# Redesigning a minibinder against UDP-glucose 4-epimerase

A histidine on a helix of UDP-glucose 4-epimerase sits in the middle of the site that this 71-residue minibinder is modelled to cover. Around it lie small nonpolar side chains, with an exposed strand edge alongside. Every structure here is computed, and every verdict on binding comes from a prediction about the interface, not from a measurement.

Target sequence: MAGAASPELSDAGVFNLVPMVFERLEAGEAPRVFGDDYPTPDGTCVRDYIHVQDIASAHLAAARRLDEAPKGTALTLNIGRGEGSSVREMVDRILKITGNEDVAPEVTARRAGDPARVVASADRIREELGWTARHGLDEMIDSAWQGWRHRRA

Starting binder: RLILEYRFRPGDVEEDLLERFDDSFPFFMEEGGNFRVFLLDSPVRIRAHRSDDDDDDEITLKAYEDDDDDQ

This is the structural model for those sequences.
């Protein structure tokens, strides 16, 4: 059995900020921030950023729970840190971690369909599975940068 | 929207998942010569289900992108 990302994500598009910033920086270009006039504290979108290793461990926890559960058991749970971070904050962290603090982000038009804020409650997954996210933002960005550089080295 | 699906037999779950964690970016990668470790910027909802069929005992994990914040 195998999993795969679906190419038919929402019409607004799944925006994976971190790799898009890395691509811009490698091209010698400023990263883009798509809109800064949202009704959020700094005007940029707020998201609950989650490390893929935390997504993987949440799946493992769910599978282990069902391994011991009666037949027919079903669980539906949100996976998240339960904490919001703005796009501007994330870009600034990426620039610092990658050694590009002298680069100023370019603000451009909003992407169609981007909601101002998306943060999921993680209370139920903690209660049902005893699971919490374990990776912080700087650790996530640093590990992503190291992996990015390794494949290109 | 469905973005990931895994199926496991009961009793083998840990071995199957450990292999996937060790060998690849497990859930959202298109393997095209680039290694990526990414933060997702959309909520993910997991649906986990154990079959109720005596002849086909299976655990299914499905990951969905949610288009709003569920409280």

In the starting model, the binder's first helix lies against the target helix carrying His59. A long binder loop passes target Ile50 and Val52, then leads into the binder's second strand, which pairs with the target's edge from Leu75 to Ile79. A script picks the replacements, always in the binder, and each trial is built on and compared with the running best, initially the starting design.

Trial 1. Are leucine in place of Phe28, glutamine in place of Phe35 and asparagine in place of Arg45 likely to harm binding? Result: No, they are predicted to be neutral, and the running best stays. Helix residue Leu28 packs against target Val52, which phenylalanine only grazed, while Gln35 in the loop loses touch with target Arg151. On the strand, Asn45 keeps the hydrogen bond to target Asn78 and adds one to the backbone of Leu77. Gains and losses may cancel.

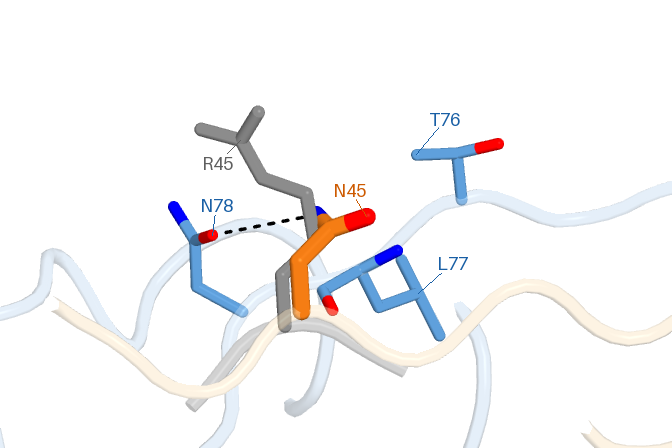
Asparagine in place of Arg45 beside target Thr76, Leu77 and Asn78, with the old side chain gray, the new one orange and the target blue. The close-ups each come from a single predicted structure, whose polar contacts are dashed; the description keeps to bonds found in a majority of the models.

Trial 2. What do asparagine in place of Glu5, histidine in place of Ile46 and valine in place of Asp52 do to binding? Result: They greatly impair predicted binding and are dropped. The variant cannot be placed reliably on the target. Glu5 had no lasting contact and Asp52 rested on target Gly72, but Ile46 reached from the pairing strand to target His59, Leu77 and Ile79. A polar ring in that largely oily pocket is the likeliest culprit.

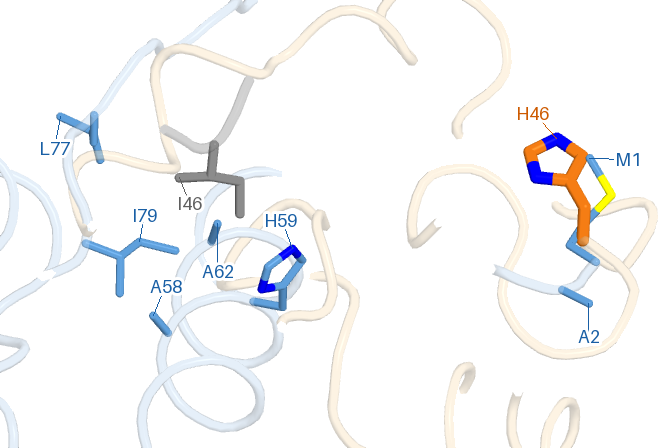
Histidine in place of Ile46, overlaid on the earlier pose, near target His59, Leu77 and Ile79.

Trial 3. With tryptophan in place of Leu39 and proline in place of Ala48, does the binder hold the target more or less avidly? Result: Far less avidly, the prediction suggests, so neither is kept. No dependable pose emerges. Leu39 lay among target Val18, Tyr49, His51 and Met140, where tryptophan may be too bulky. Ala48 paired with target Leu75, and proline lacks the backbone NH that strand pairing uses. Either could be responsible.

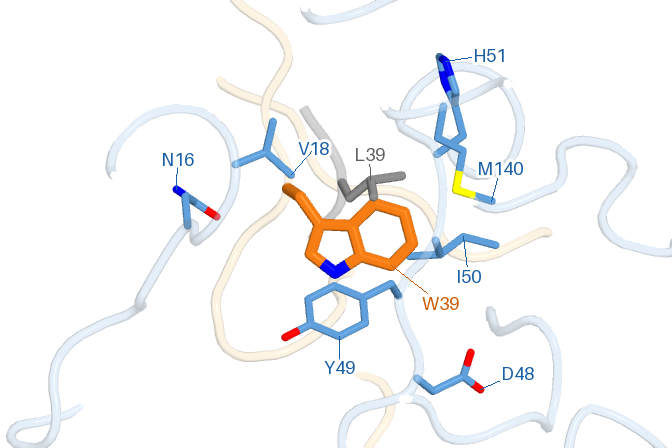
Tryptophan in place of Leu39, overlaid on the earlier pose, near target Val18, Tyr49, His51 and Met140.

Trial 4. Would ordering alanine in place of Leu4 and leucine in place of Asn34 give me a better binder? Result: No, a predicted equivalent, so the running best stands. Position 4, in the first strand, trades a glancing contact with target His59 for one with Ser6. Loop position 34 only brushes target Arg151 with either side chain. Neither seems to carry much load in this pose.

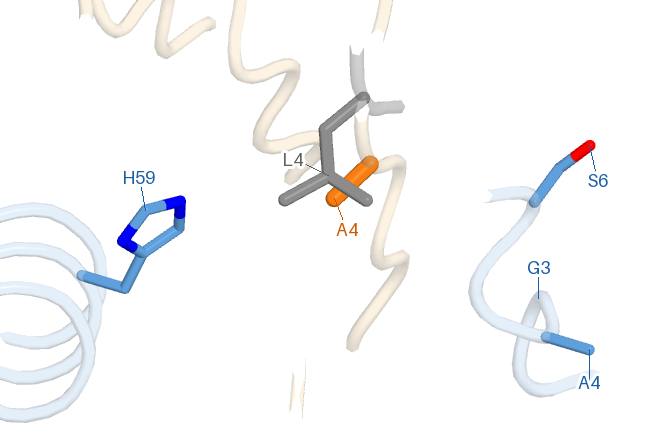
Alanine in place of Leu4, with target Ser6 and His59.

Trial 5. Are lysine in place of Ile46, aspartate in place of Ser51 and isoleucine in place of Leu61 likely to be harmful? Result: Yes, very harmful in the prediction, and all are discarded. The model finds no convincing pose. Ser51 had a backbone bond to target Gly72, and Leu61 touched target His59 and Ala63. Suspicion falls mainly on Lys46, since burying a charge against target Leu77 and Ile79 should be costly.

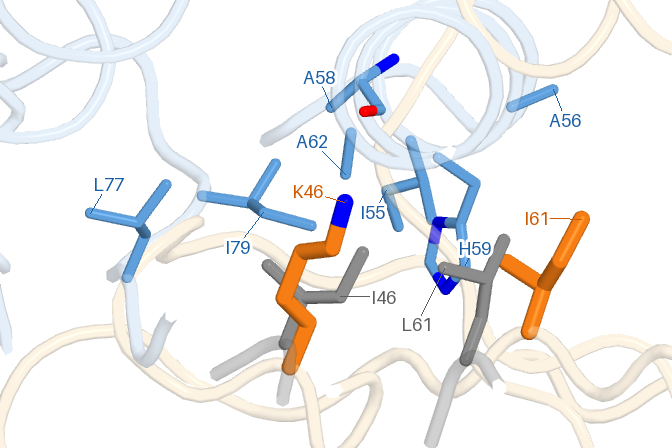
Lysine in place of Ile46 and isoleucine in place of Leu61, overlaid on the earlier pose, near target His59, Leu77 and Ile79.

Trial 6. How do aspartate in place of Glu31 and methionine in place of Leu40 affect binding? Result: They leave predicted binding about unchanged and are not adopted. Loop position 31 has no stable contact either way. Leu40 had a backbone bond to target Ile50 and packed against Ile55; in a shifted pose, Met40 merely skims target Asn16, Asp48 and Tyr49. The contacts do not explain why this costs so little.

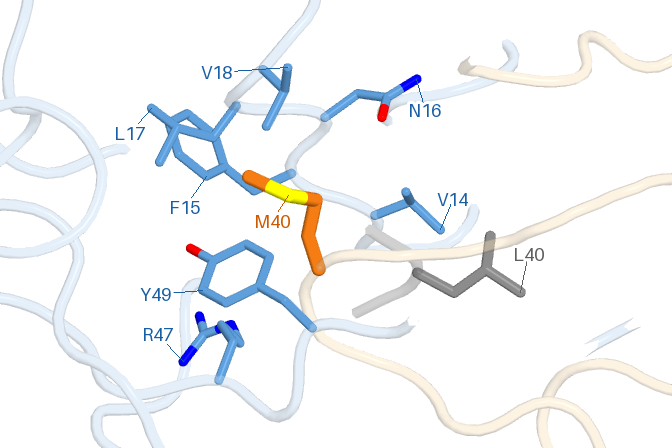
Methionine in place of Leu40, with the old binder overlaid on the new pose, near target Asn16 and Tyr49.

Trial 7. After proline in place of Glu5 and alanine in place of Leu39, is binding more or less avid? Result: Apparently neither; computed binding looks unchanged, and the running best remains. Position 5 still has no lasting contact. Ala39 gives up leucine's packing and only brushes target Ile50 and Met140, while binder Leu61 picks up target Ala62. A large side chain at 39 seems dispensable.

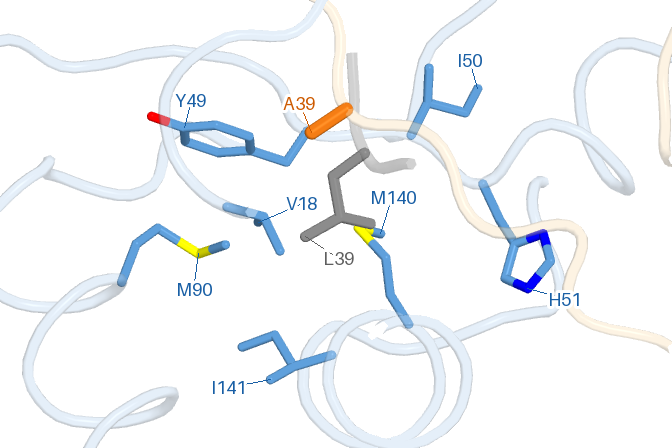
Alanine in place of Leu39, with target Val18, Tyr49, Ile50 and Met140.

Trial 8. Would a version with tyrosine in place of Phe28 and methionine in place of Ile46 be a better binder? Result: No, it is expected to be equivalent and is set aside. The pose shifts, and Tyr28 loses the faint contact with target Val52. Met46 keeps isoleucine's partners and backbone bond, and also reaches target Ala58 and Ala62. The pocket appears to accept a different shape if it is nonpolar.

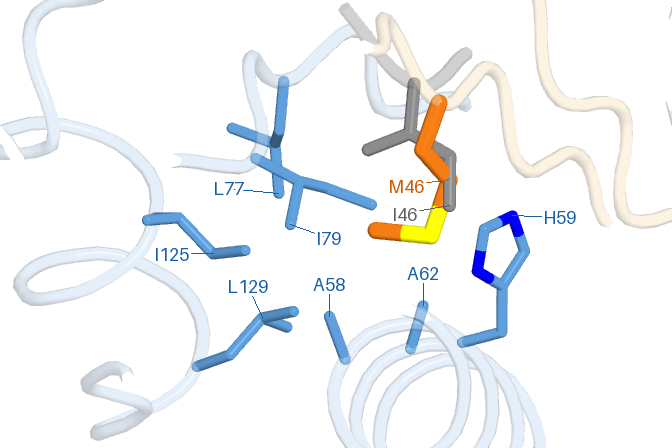
Methionine in place of Ile46, among target Ala58, His59, Ala62, Leu77 and Ile79.

Trial 9. Are aspartate in place of Glu31, alanine in place of Val44 and glutamate in place of Asp70 likely to hurt? Result: Yes, they are predicted to be harmful and are dropped. Positions 31 and 70 make no lasting target contact. Ala44, at the start of the pairing strand, retains valine's backbone bond and packing with target Ile79, although the pose moves. The contacts offer no clear cause, but alanine's smaller size and weaker preference for strands may matter.

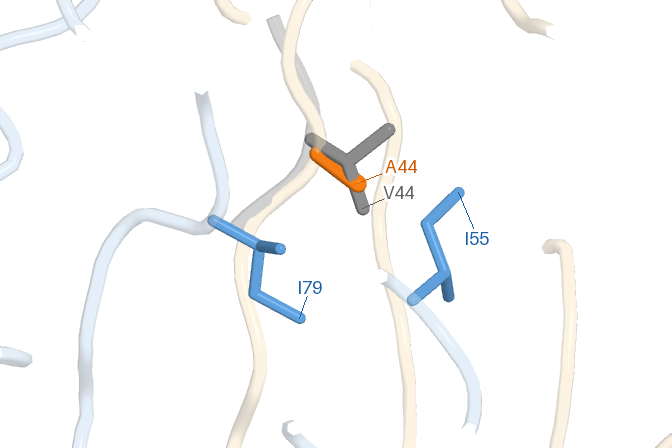
Alanine in place of Val44, beside target Ile55 and Ile79.

Trial 10. What happens to binding with leucine in place of Gly33 and methionine in place of Val44? Result: Modelled binding is essentially unchanged, so the running best stays. Leu33 loses glycine's passing contact with target Arg151. Met44 preserves the bond and packing with target Ile79 and extends to Ile55. There seems to be room for a longer nonpolar side chain, without an evident reward.

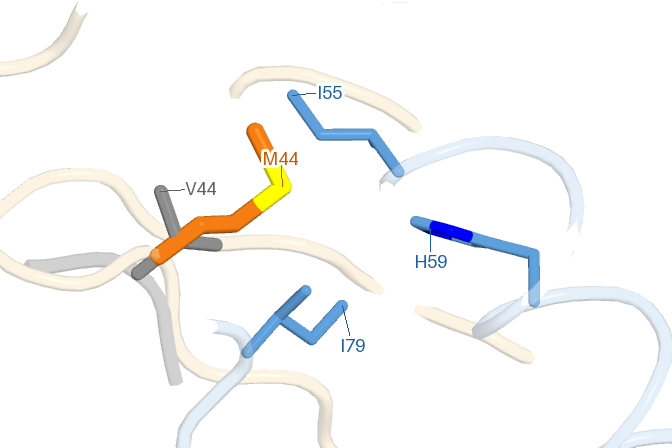
Methionine in place of Val44, beside target Ile55, His59 and Ile79.

Trial 11. Given leucine in place of Phe25 and serine in place of Val44, does the binder hold on more or less avidly? Result: Less avidly, by prediction, and both are left behind. No trustworthy pose is found. Helix residue Phe25 had packed against target Val52, and Val44 against target Ile79. With alanine at 44 also in a weaker design and methionine tolerated, that position may need nonpolar bulk, which serine lacks.

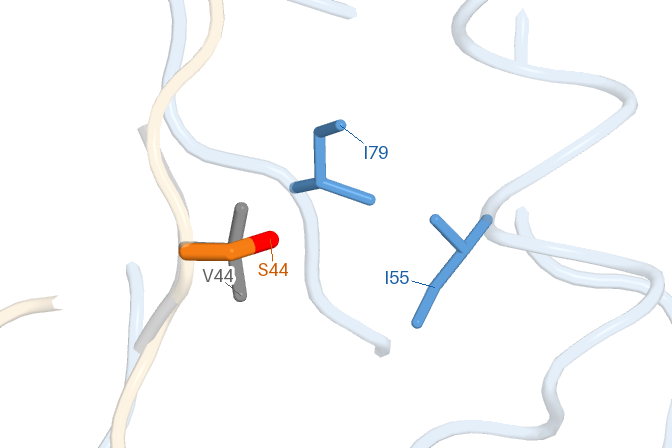
Serine in place of Val44, beside target Ile55 and Ile79.

Trial 12. Would ordering leucine in place of Phe25, glutamate in place of Asp41 and leucine in place of Ile46 get me a better binder? Result: Yes, a better one in the prediction, and it becomes the running best. Leu25 only grazes target Val52. The longer Glu41 keeps target Arg47, a favorable neighbor for an acid, and trades Tyr49 for Val14 and Phe15. Leu46 holds target His59 and Ile79 and the backbone bond to Leu77, while binder Tyr6 and Arg47 gain target His59 and Thr76, respectively. No replacement can take sole credit, but Leu25 appearing here strengthens the case against serine in trial 11.

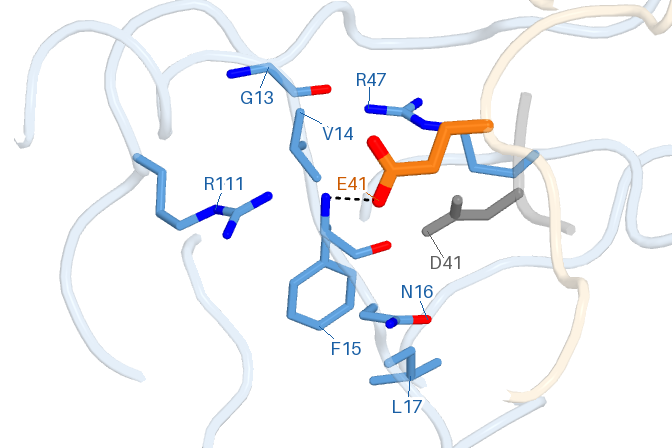
Glutamate in place of Asp41, near target Val14, Phe15 and Arg47.

Trial 13. Are tryptophan in place of Phe35 and lysine in place of Leu46 likely to damage binding? Result: Yes, severe damage is predicted, and neither is kept. The complex has no reliable pose. In the running best, Phe35 lies against target Gly147, Trp148 and Arg151, where a larger ring might not fit. Lysine at 46 also featured in trial 5, however, so a charge in that pocket is the common suspect.

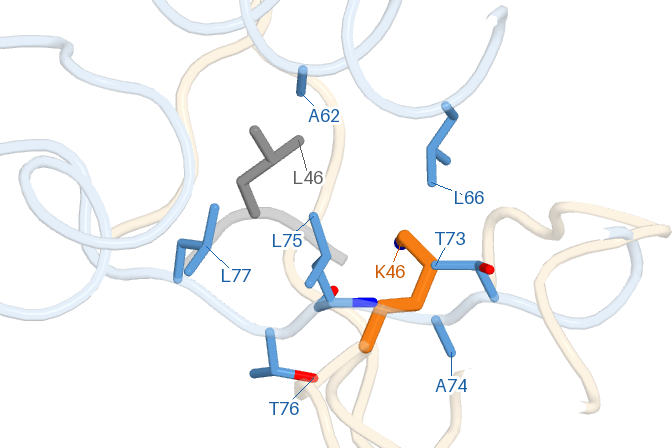
Lysine in place of Leu46, overlaid on the earlier pose, near target Ala62, Leu66 and Leu77.

Trial 14. What do aspartate in place of Glu15 and glycine in place of Phe38 do to binding? Result: They greatly enhance predicted binding, and both enter the running best. Helix position 15 has no stable target contact before or after. Phe38 was only skimming target Ile50 and Val52, whereas Gly38 restores the backbone hydrogen bond to Val52 seen at the start. The pose shifts: binder Phe21 gains target Val52, Phe28 gains Ile55, and Asn34 bonds to Asn16. Glycine's small size and flexibility plausibly let the loop settle, though it is not tested alone.

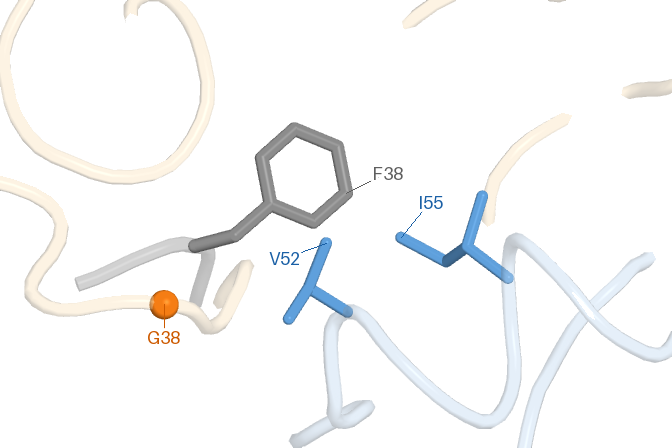
Glycine in place of Phe38, beside target Val52 and Ile55.

Trial 15. With tyrosine in place of Arg47, histidine in place of Arg50 and phenylalanine in place of Ala63, is binding more or less avid? Result: Much less avid, according to the model, so the running best holds. Tyr47 moves from target Thr76 to Ala74. His50 loses arginine's hydrogen bond to the backbone of target Asp67 and its packing on Leu66. Phe63, on the third strand, presses against target Ile55, His59 and Ile79, and may act as a wedge: the pose shifts, and the binder's new holds on target Val52 through Phe21 and on Asn16 through Asn34 disappear.

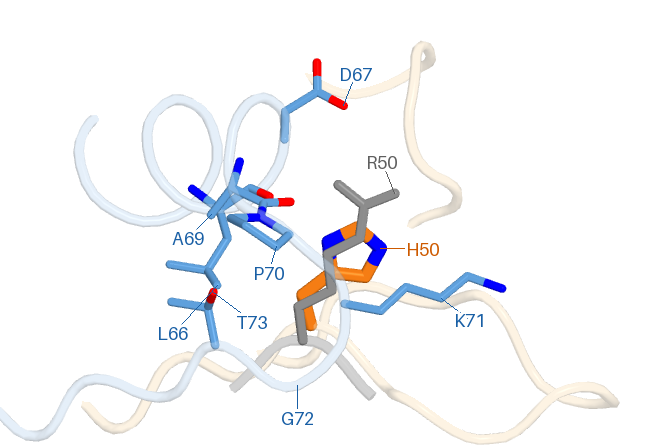
Histidine in place of Arg50, near target Leu66, Asp67, Ala69 and Lys71.

Trial 16. Would valine in place of Phe21, leucine in place of Asn34 and valine in place of His49 make a better binder to order? Result: No, a far worse one by prediction, and it is rejected. In a shifted pose, Val21 touches target Ala56 and Leu60 but loses the ring's reach to Val52 and Ile55. Leu34 cannot make asparagine's hydrogen bond to target Asn16. Position 49 keeps target Ala74, so the other replacements look more responsible.

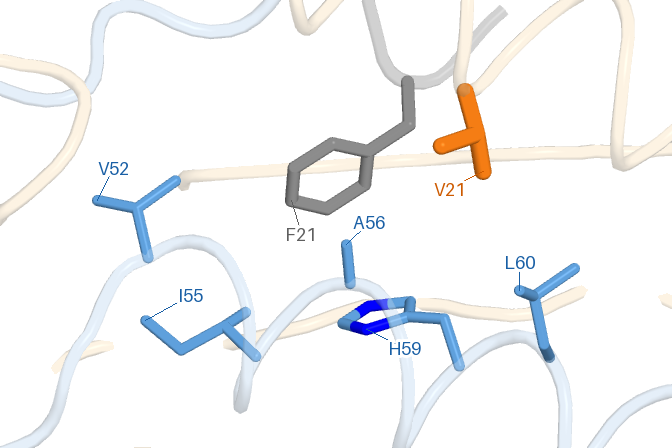
Valine in place of Phe21, with target Val52, Ile55, Ala56 and Leu60.

Trial 17. Are leucine in place of Asn34 and isoleucine in place of Val37 likely to be harmful? Result: Yes, likely harmful on the computed evidence, and both are dropped. The pose moves, and binder positions 34 and 35 lose their hydrogen bonds to target Asn16. Ile37 keeps target Val18 and Pro19 but loses Ala144 and Trp148, perhaps through crowding. Leucine at 34 was tolerated in trial 4, possibly because asparagine then had no such bond to lose.

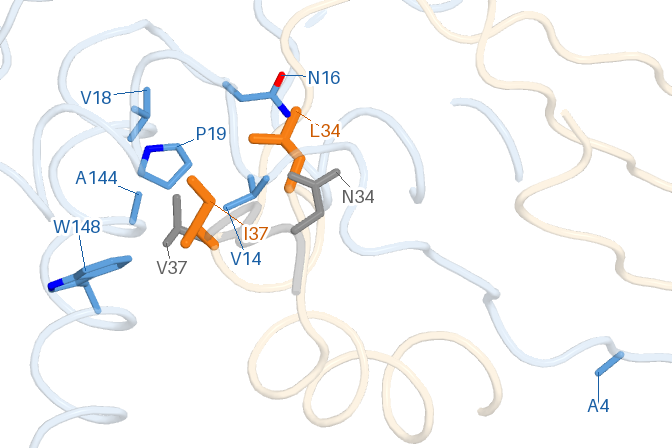
Isoleucine in place of Val37 and leucine in place of Asn34, near target Asn16, Val18, Pro19 and Trp148.

Trial 18. How do arginine in place of Pro10, alanine in place of Met29 and glutamate in place of Ser51 change binding? Result: They sharply impair predicted binding and are not carried forward. Loop residue Arg10 gains a salt bridge with target Asp67. However, Ala29 loses methionine's packing against target Arg151, and Glu51 loses the backbone bond to target Gly72. Binder Phe21, Phe28 and Phe35 also lose target Val52, Ile55 and Asn16, respectively. These scattered losses seem to outweigh the new charge pair.

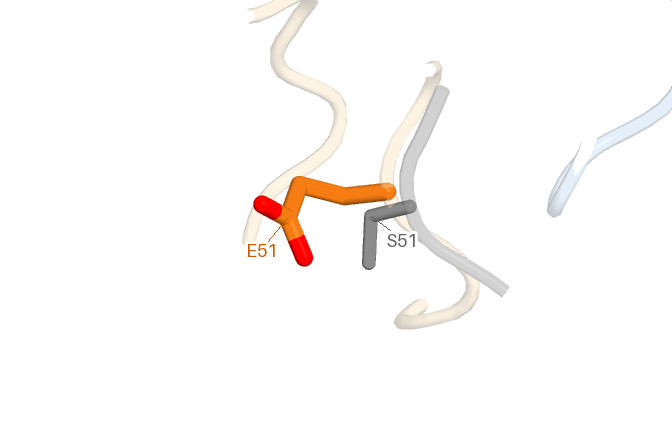
Glutamate in place of Ser51, with no target residue close enough to be drawn.

The best design overall comes from trial 14 and carries Asp15, Leu25, Gly38, Glu41 and Leu46. It is predicted to bind far better than the start, with a confidently modelled interface.

Final binder: RLILEYRFRPGDVEDDLLERFDDSLPFFMEEGGNFRVGLLESPVRLRAHRSDDDDDDEITLKAYEDDDDDQ

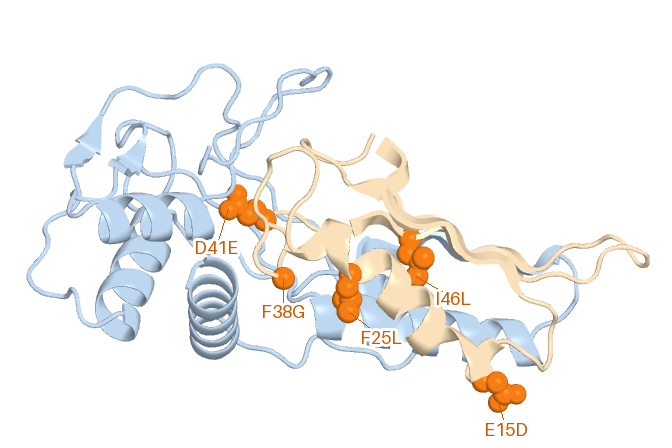
The final complex, with the target pale blue, the binder pale orange and side chains that differ from the start as orange spheres.

What does this target want? Since replacements always come in groups, each preference is an inference. The predictions favor a binder strand paired with the target edge from Leu75 to Ile79, with valine or methionine at binder position 44 and leucine, isoleucine or methionine at 46, against target His59 and Ile79. They favor a small Ala48 with its backbone free to pair, and Arg50 bonding to the target backbone around Asp67.

On the binder helix, they favor a large nonpolar Phe21 over target Val52, Ile55 and Ala56, with Met29 against target Arg151. In the binder loop, they favor a polar Asn34 for target Asn16, a compact Val37 beside target Trp148, glycine at 38 for the backbone bond to target Val52, and glutamate at 41. The replacements to avoid, on these predictions, are histidine or lysine at binder position 46, alanine or serine at 44, proline at 48, and added bulk that pulls the binder away from target Asn16 and Val52.